# Designing a minibinder for a Vagococcus MmcQ/YjbR family DNA-binding protein

Target sequence: MQVLINYGQSLPYAKVYHREDWDVYYFDIFGKMFGLLSPLASQDTTLSLKNTPEQNEEWRELYPDDIIPGFHLNKKHWNTIAIANETITEELLCQLIKISYSLVCQNLKKEQKQLIAKVTEDE

Starting binder, 91 residues: MTPRERAAAEQSIRTLDMILELAENQPDEVNQNPEVVVQEILRDVRRAVGEDSPLYQRLAREYRRLVRSGITDLREFMTRFRRFAIAVLNE

The two are predicted to dock like this:
Amino acid sequence: MQVLINYGQSLPYAKVYHREDWDVYYFDIFGKMFGLLSPLASQDTTLSLKNTPEQNEEWRELYPDDIIPGFHLNKKHWNTIAIANETITEELLCQLIKISYSLVCQNLKKEQKQLIAKVTEDE
Amino acid sequence: MTPRERAAAEQSIRTLDMILELAENQPDEVNQNPEVVVQEILRDVRRAVGEDSPLYQRLAREYRRLVRSGITDLREFMTRFRRFAIAVLNE
Repeated sequence: MQVLINYGQSLPYAKVYHREDWDVYYFDIFGKMFGLLSPLASQDTTLSLKNTPEQNEEWRELYPDDIIPGFHLNKKHWNTIAIANETITEELLCQLIKISYSLVCQNLKKEQKQLIAKVTEDE
Repeated sequence: MTPRERAAAEQSIRTLDMILELAENQPDEVNQNPEVVVQEILRDVRRAVGEDSPLYQRLAREYRRLVRSGITDLREFMTRFRRFAIAVLNE
């Protein structure tokens, strides 16, 4: 769980923080949500992430017991992933976090996209 | 109201608040069908407190009333359901 929060925070301009009003960890890029992580200490801990509709369907076919269409969210754009049982590795979850971040970034303002591109080039 | 019922009502209100904020800020990312959204919330309440709970039965009855009223707008449906849930919580 902490690995996922740390990874999300490592992405350019990304912030990950607990929202007390929603009781979730909110993955934030310039005010846009790119992920929701349910509170710690829960056996039902979930991570909701954006992907393409085709990829979301493929992941649900591969992990039918662990991945469902996004709970309360646009079910074409989002999956909700059960993470408490550790069937899905932290490595794969971080890859999915990166994809969600990238997809949400596509809808940012031009100036915001340019800020992210500049940081990525300064490797 | 039992402590479990109170916690379930509070969680339902948190979920409704989340959906209302996301509908305003990222409308393409929320489920626009209010019946699906509220059915999911009711399922969570039922799992937490049981089908025979007065809280669950009252929320389910209000859901059916809103469906019969013909309201299909996500924001209007959610706002009315939220208002009812808060009223129940404050009794």

The binder's first helix lies against target W22, M33 and H72. The following loop reaches target K50, N74 and W78, and the second helix meets target F71, H72 and K75.

All structures and outcomes here are computed, not measured. Each candidate makes replacements in the reference, the best binder so far, and is compared with it.

## I to M at position 19

Problem: Should this candidate be considered a predicted downgrade?

Solution: No, essentially a lateral move. Methionine rests against target H72 just as isoleucine does, and the starting design remains the reference.

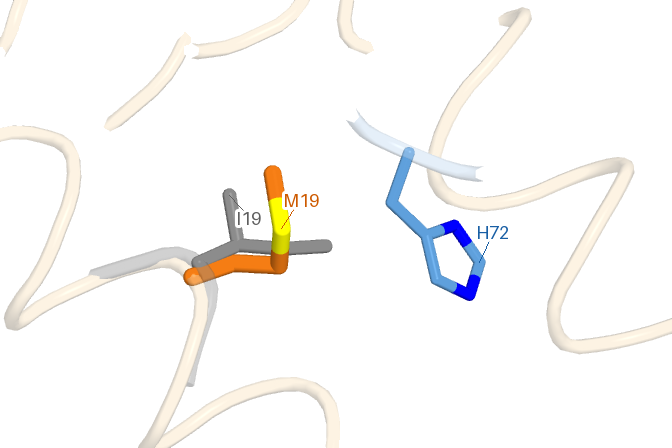
I to M at position 19 beside target H72, with the old side chain gray, the new one orange and the target blue. Throughout, dashed lines are the polar contacts of just the one model drawn; only those that persist from model to model count as bonds in the text.

## N to G at position 31, E to I at position 40

Problem: Is this candidate predicted to bind more strongly?

Solution: No, about equally, so the reference stays. Binder G31 makes no lasting contact, and I40 touches target H72 but loses glutamate's hydrogen bonds to it and its salt bridge to target K75. A new hydrogen bond from binder D44 to H72 may compensate.

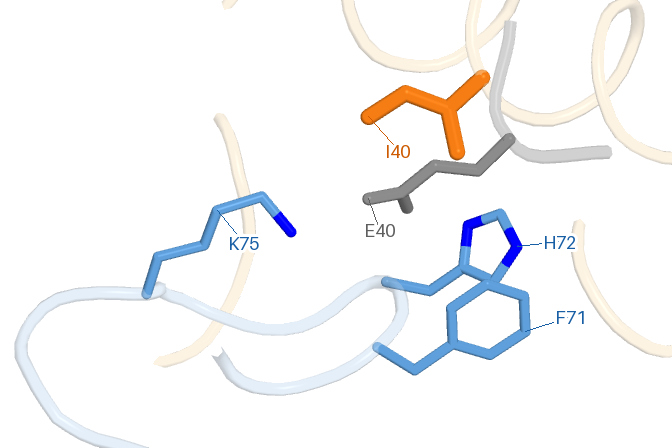
E to I at position 40, with target F71, H72 and K75.

## T to V at position 15, V to E at position 30

Problem: Does this candidate gain or lose predicted affinity?

Solution: Neither, and it is set aside. Binder V15 keeps threonine's contact with target H72, while E30 finds no steady partner. Gains elsewhere, including a salt bridge from binder D28 to target K50, may offset lost packing at binder I19 and L22.

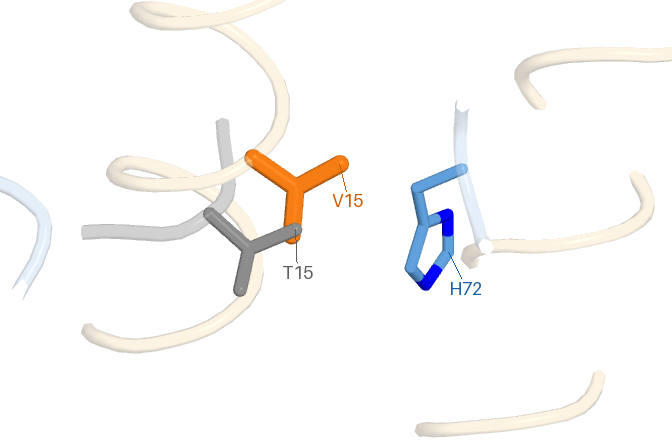
T to V at position 15, with target H72.

## E to Y at position 40

Problem: Does tyrosine here improve or worsen modelled binding?

Solution: It worsens it. The ring still meets target F71, but the hydrogen bonds to target H72 disappear, and a neutral side chain cannot form the salt bridge with target K75.

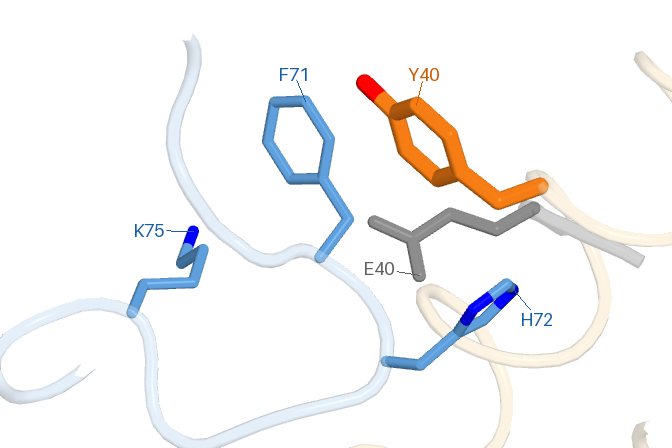
E to Y at position 40, with target F71, H72 and K75.

## E to W at position 40

Problem: Does tryptophan here strengthen or weaken the predicted complex?

Solution: It weakens it. The same polar contacts vanish, and binder D44 again leaves target F71. Large rings seem a poor exchange for glutamate.

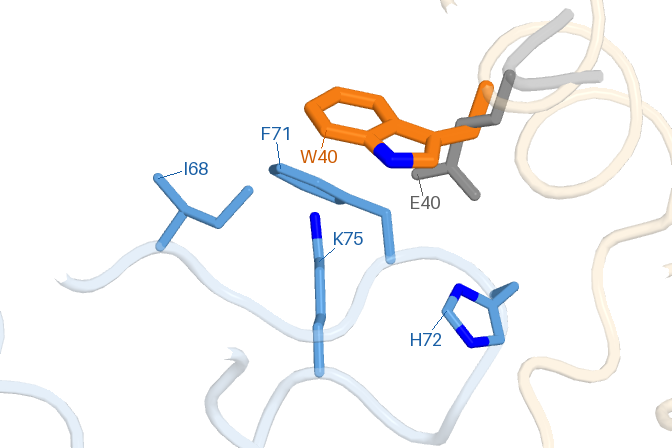
E to W at position 40, with target I68, F71, H72 and K75.

## I to Y at position 19, D to S at position 44

Problem: Is this pair expected to hold the target more firmly?

Solution: Yes, and the candidate becomes the reference. Binder Y19 only grazes target H72, and S44 loses aspartate's contact with target F71. However, binder N31 now settles against target H72 and L73, forming a backbone hydrogen bond with the latter. The benefit may be indirect, and neither replacement can be credited alone.

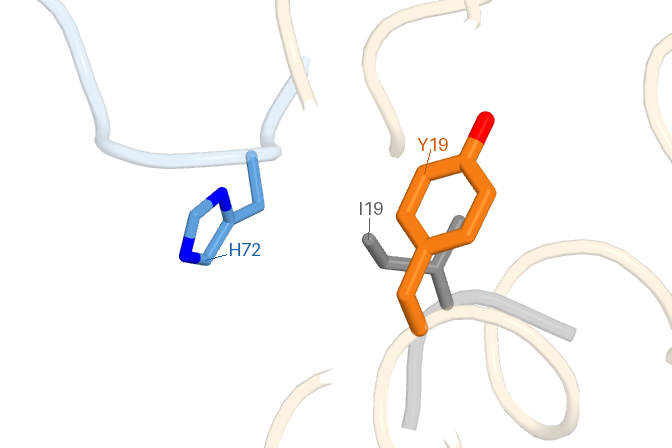
I to Y at position 19, with target H72.

## E to R at position 29, E to S at position 40

Problem: Is this candidate a predicted downgrade from the new reference?

Solution: Yes, a large one. Binder R29 puts a positive charge near target K50, where glutamate makes a salt bridge, and S40 loses the bonds to target H72 and K75. Both lysines lose their acidic partners, a likely reason for the drop.

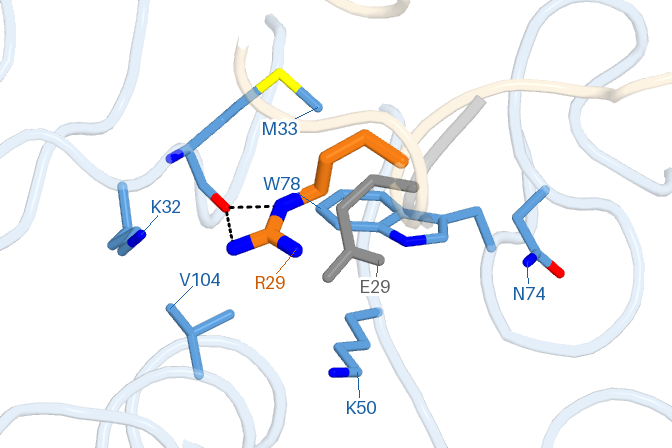
E to R at position 29, with target M33, K50, N74 and W78.

## L to I at position 22, V to L at position 37

Problem: Do these replacements make a stronger predicted binder?

Solution: No, a far weaker one. Binder I22 keeps target M33 but loses W22, while L37 still touches target H72. Binder N31 also loses its hold on target H72 and L73. Both replacements remain hydrophobic, suggesting that shape matters here.

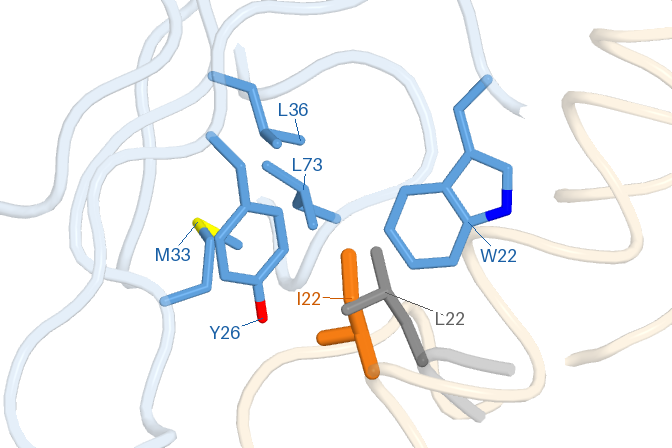
L to I at position 22, with target residues including W22 and M33.

## R to F at position 14, D to N at position 17

Problem: Is affinity expected to rise or fall?

Solution: Predicted affinity falls. Binder F14 keeps contact with target D21 and W22 and adds D23, while N17 hydrogen-bonds to the target D21 backbone. These gains do not explain the result, though removing a positive charge beside acidic residues might.

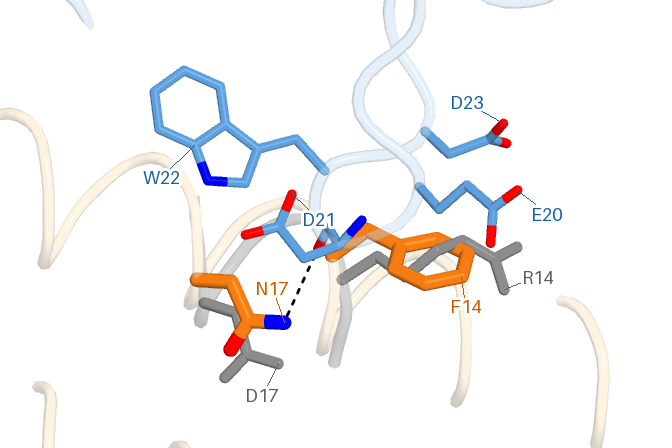
R to F at position 14 and D to N at position 17, with target E20, D21, W22 and D23.

## V to Y at position 30

Problem: Does this loop replacement improve or worsen computed binding?

Solution: It worsens it greatly. Binder V30 only brushes target H72, L73 and N74, yet with tyrosine the binder cannot be placed reliably. The loop may lack room for a ring.

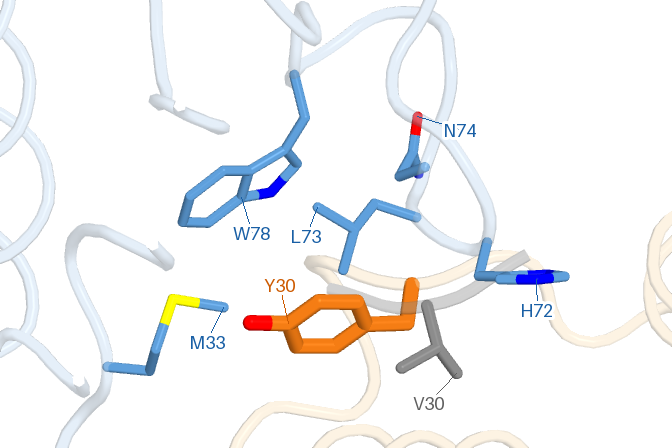
V to Y at position 30, with target residues including H72, L73 and N74.

## R to E at position 43

Problem: Does this charge reversal strengthen or weaken the modelled complex?

Solution: It strengthens it and is carried forward. Neither residue touches the target consistently from this spot on the second helix, so contacts offer no explanation. Longer-range electrostatics may contribute.

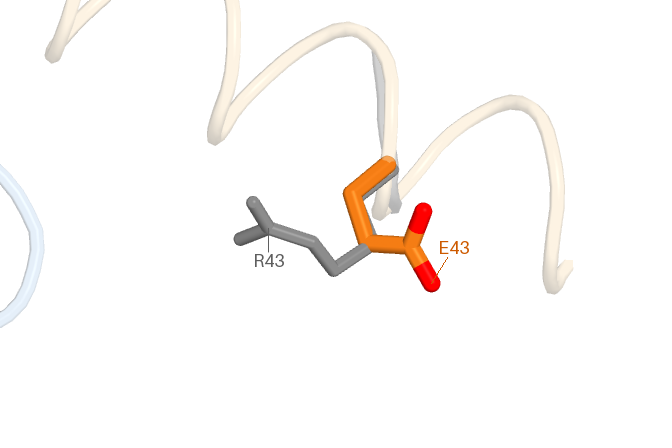
R to E at position 43, with no target residue near enough to draw.

## R to M at position 14, L to N at position 22, E to D at position 40

Problem: Is the target predicted to be held more firmly?

Solution: No, far less firmly, and the binder shifts. Binder M14 loses target D21, and polar N22 scarcely reaches target W22 and M33. Binder D40 retains bonds to the side chains of target H72 and K75 but loses F71 and the H72 backbone. Lost hydrophobic packing plausibly contributes, though the effects cannot be separated.

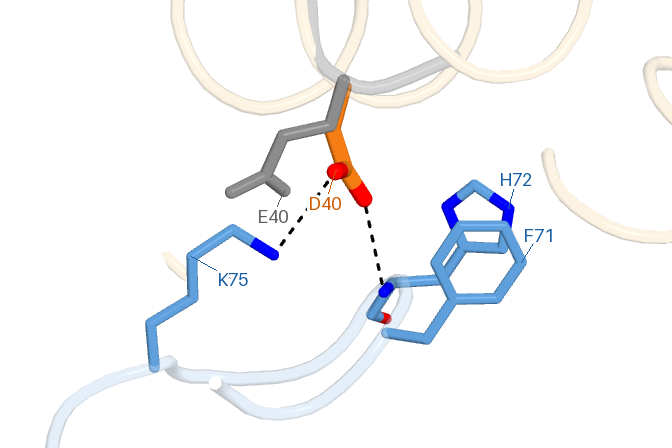
E to D at position 40, with target F71, H72 and K75 and the old binder laid onto the new pose.

## E to A at position 29

Problem: Should alanine here count as a predicted downgrade?

Solution: Yes. It keeps the backbone bond to target N74 and still touches W78, but loses the salt bridge to target K50 and the hydrogen bond to W78. This single replacement suggests that the carboxylate itself matters.

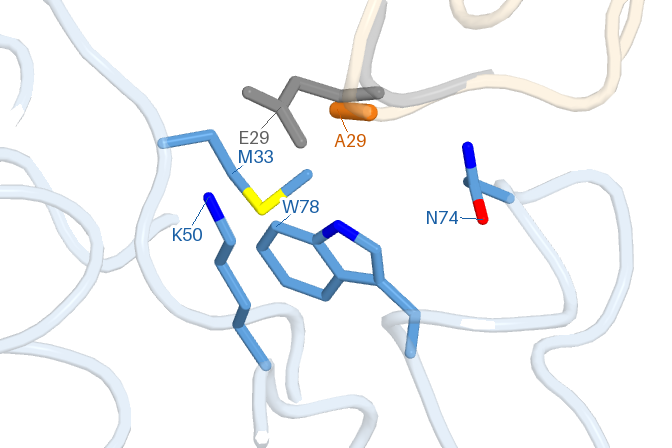
E to A at position 29, with target M33, K50, N74 and W78.

## R to I at position 75

Problem: Is this candidate expected to be a stronger binder?

Solution: No, an equivalent one, so the reference stands. On the binder's fourth helix, neither side chain engages the target steadily.

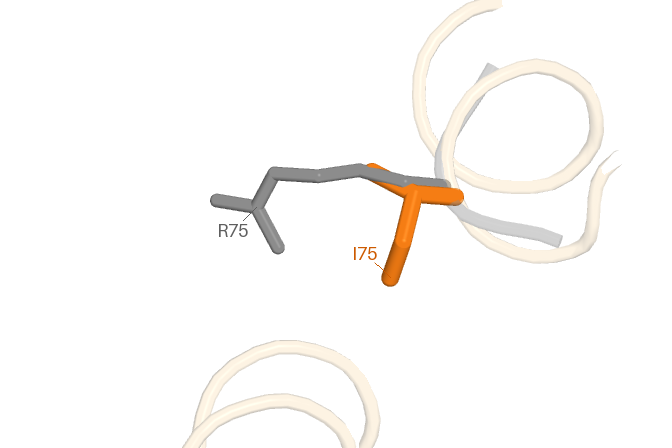
R to I at position 75, with no target residue close enough to show.

## D to R at position 28, E to I at position 40

Problem: Does this pair gain or lose computed affinity?

Solution: It loses a great deal. Binder R28 keeps the backbone bond to target N74, but I40 forfeits the bonds to target H72 and K75. Unlike the earlier I40 candidate, this one has no D44 to compensate, and its added positive charge may suit the lysine-bearing site poorly.

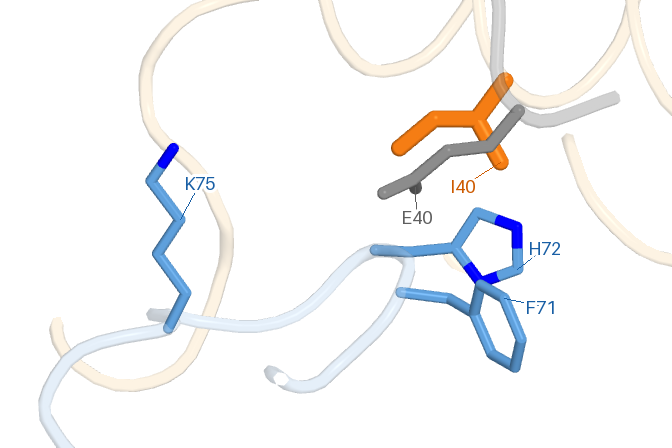
E to I at position 40, with target F71, H72 and K75.

## D to N at position 17, Y to I at position 19, V to H at position 37

Problem: Do these replacements leave the modelled target more firmly bound?

Solution: Yes, and all are kept. Binder N17 hydrogen-bonds to the target D21 backbone, restored I19 lies against target H72, and H37 adds a hydrogen bond to that same histidine. Enclosing H72 and removing a negative charge near D21 may both help, but no replacement is tested alone.

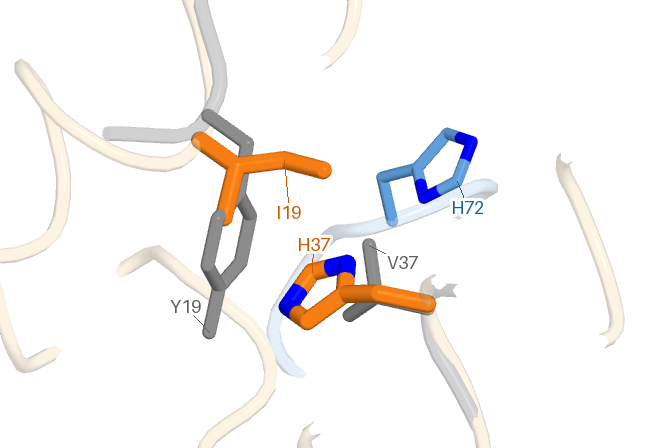
V to H at position 37 and Y to I at position 19, with target H72.

## The final design

This last candidate is the best overall, with a confident interface and far better predicted binding than the start. It carries D to N at position 17, V to H at position 37, R to E at position 43 and D to S at position 44.

Final sequence: MTPRERAAAEQSIRTLNMILELAENQPDEVNQNPEVHVQEILESVRRAVGEDSPLYQRLAREYRRLVRSGITDLREFMTRFRRFAIAVLNE

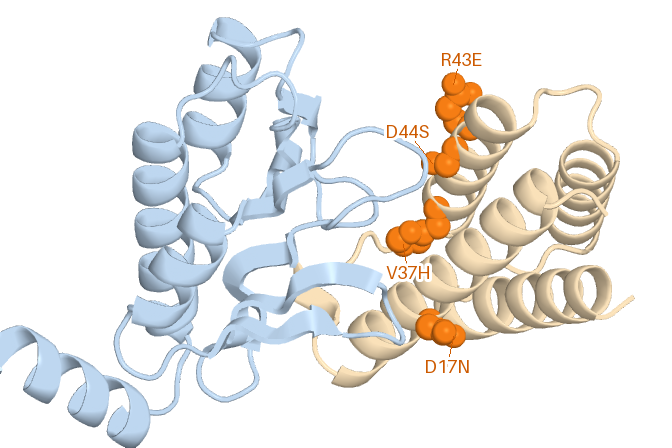
The final complex, with the target pale blue, the binder pale orange and side chains that differ from the start as orange spheres.

## What this target wants

The predictions favor surrounding target H72 with hydrophobic binder residues M18, I19 and I41 and hydrogen-bonding partners H37 and E40. They favor leucine at binder position 22 against target W22 and M33, and glutamates at 29 and 40 facing target K50 and K75. The binder's loop adds backbone bonds along target H72 to N74, and glutamate beats arginine at 43 without steady contact.

In the binder, the predictions argue against large rings at 30 or 40 and against removing the carboxylate at 29. Replacing R14 or L22 also looks risky, although that evidence comes only from combined replacements.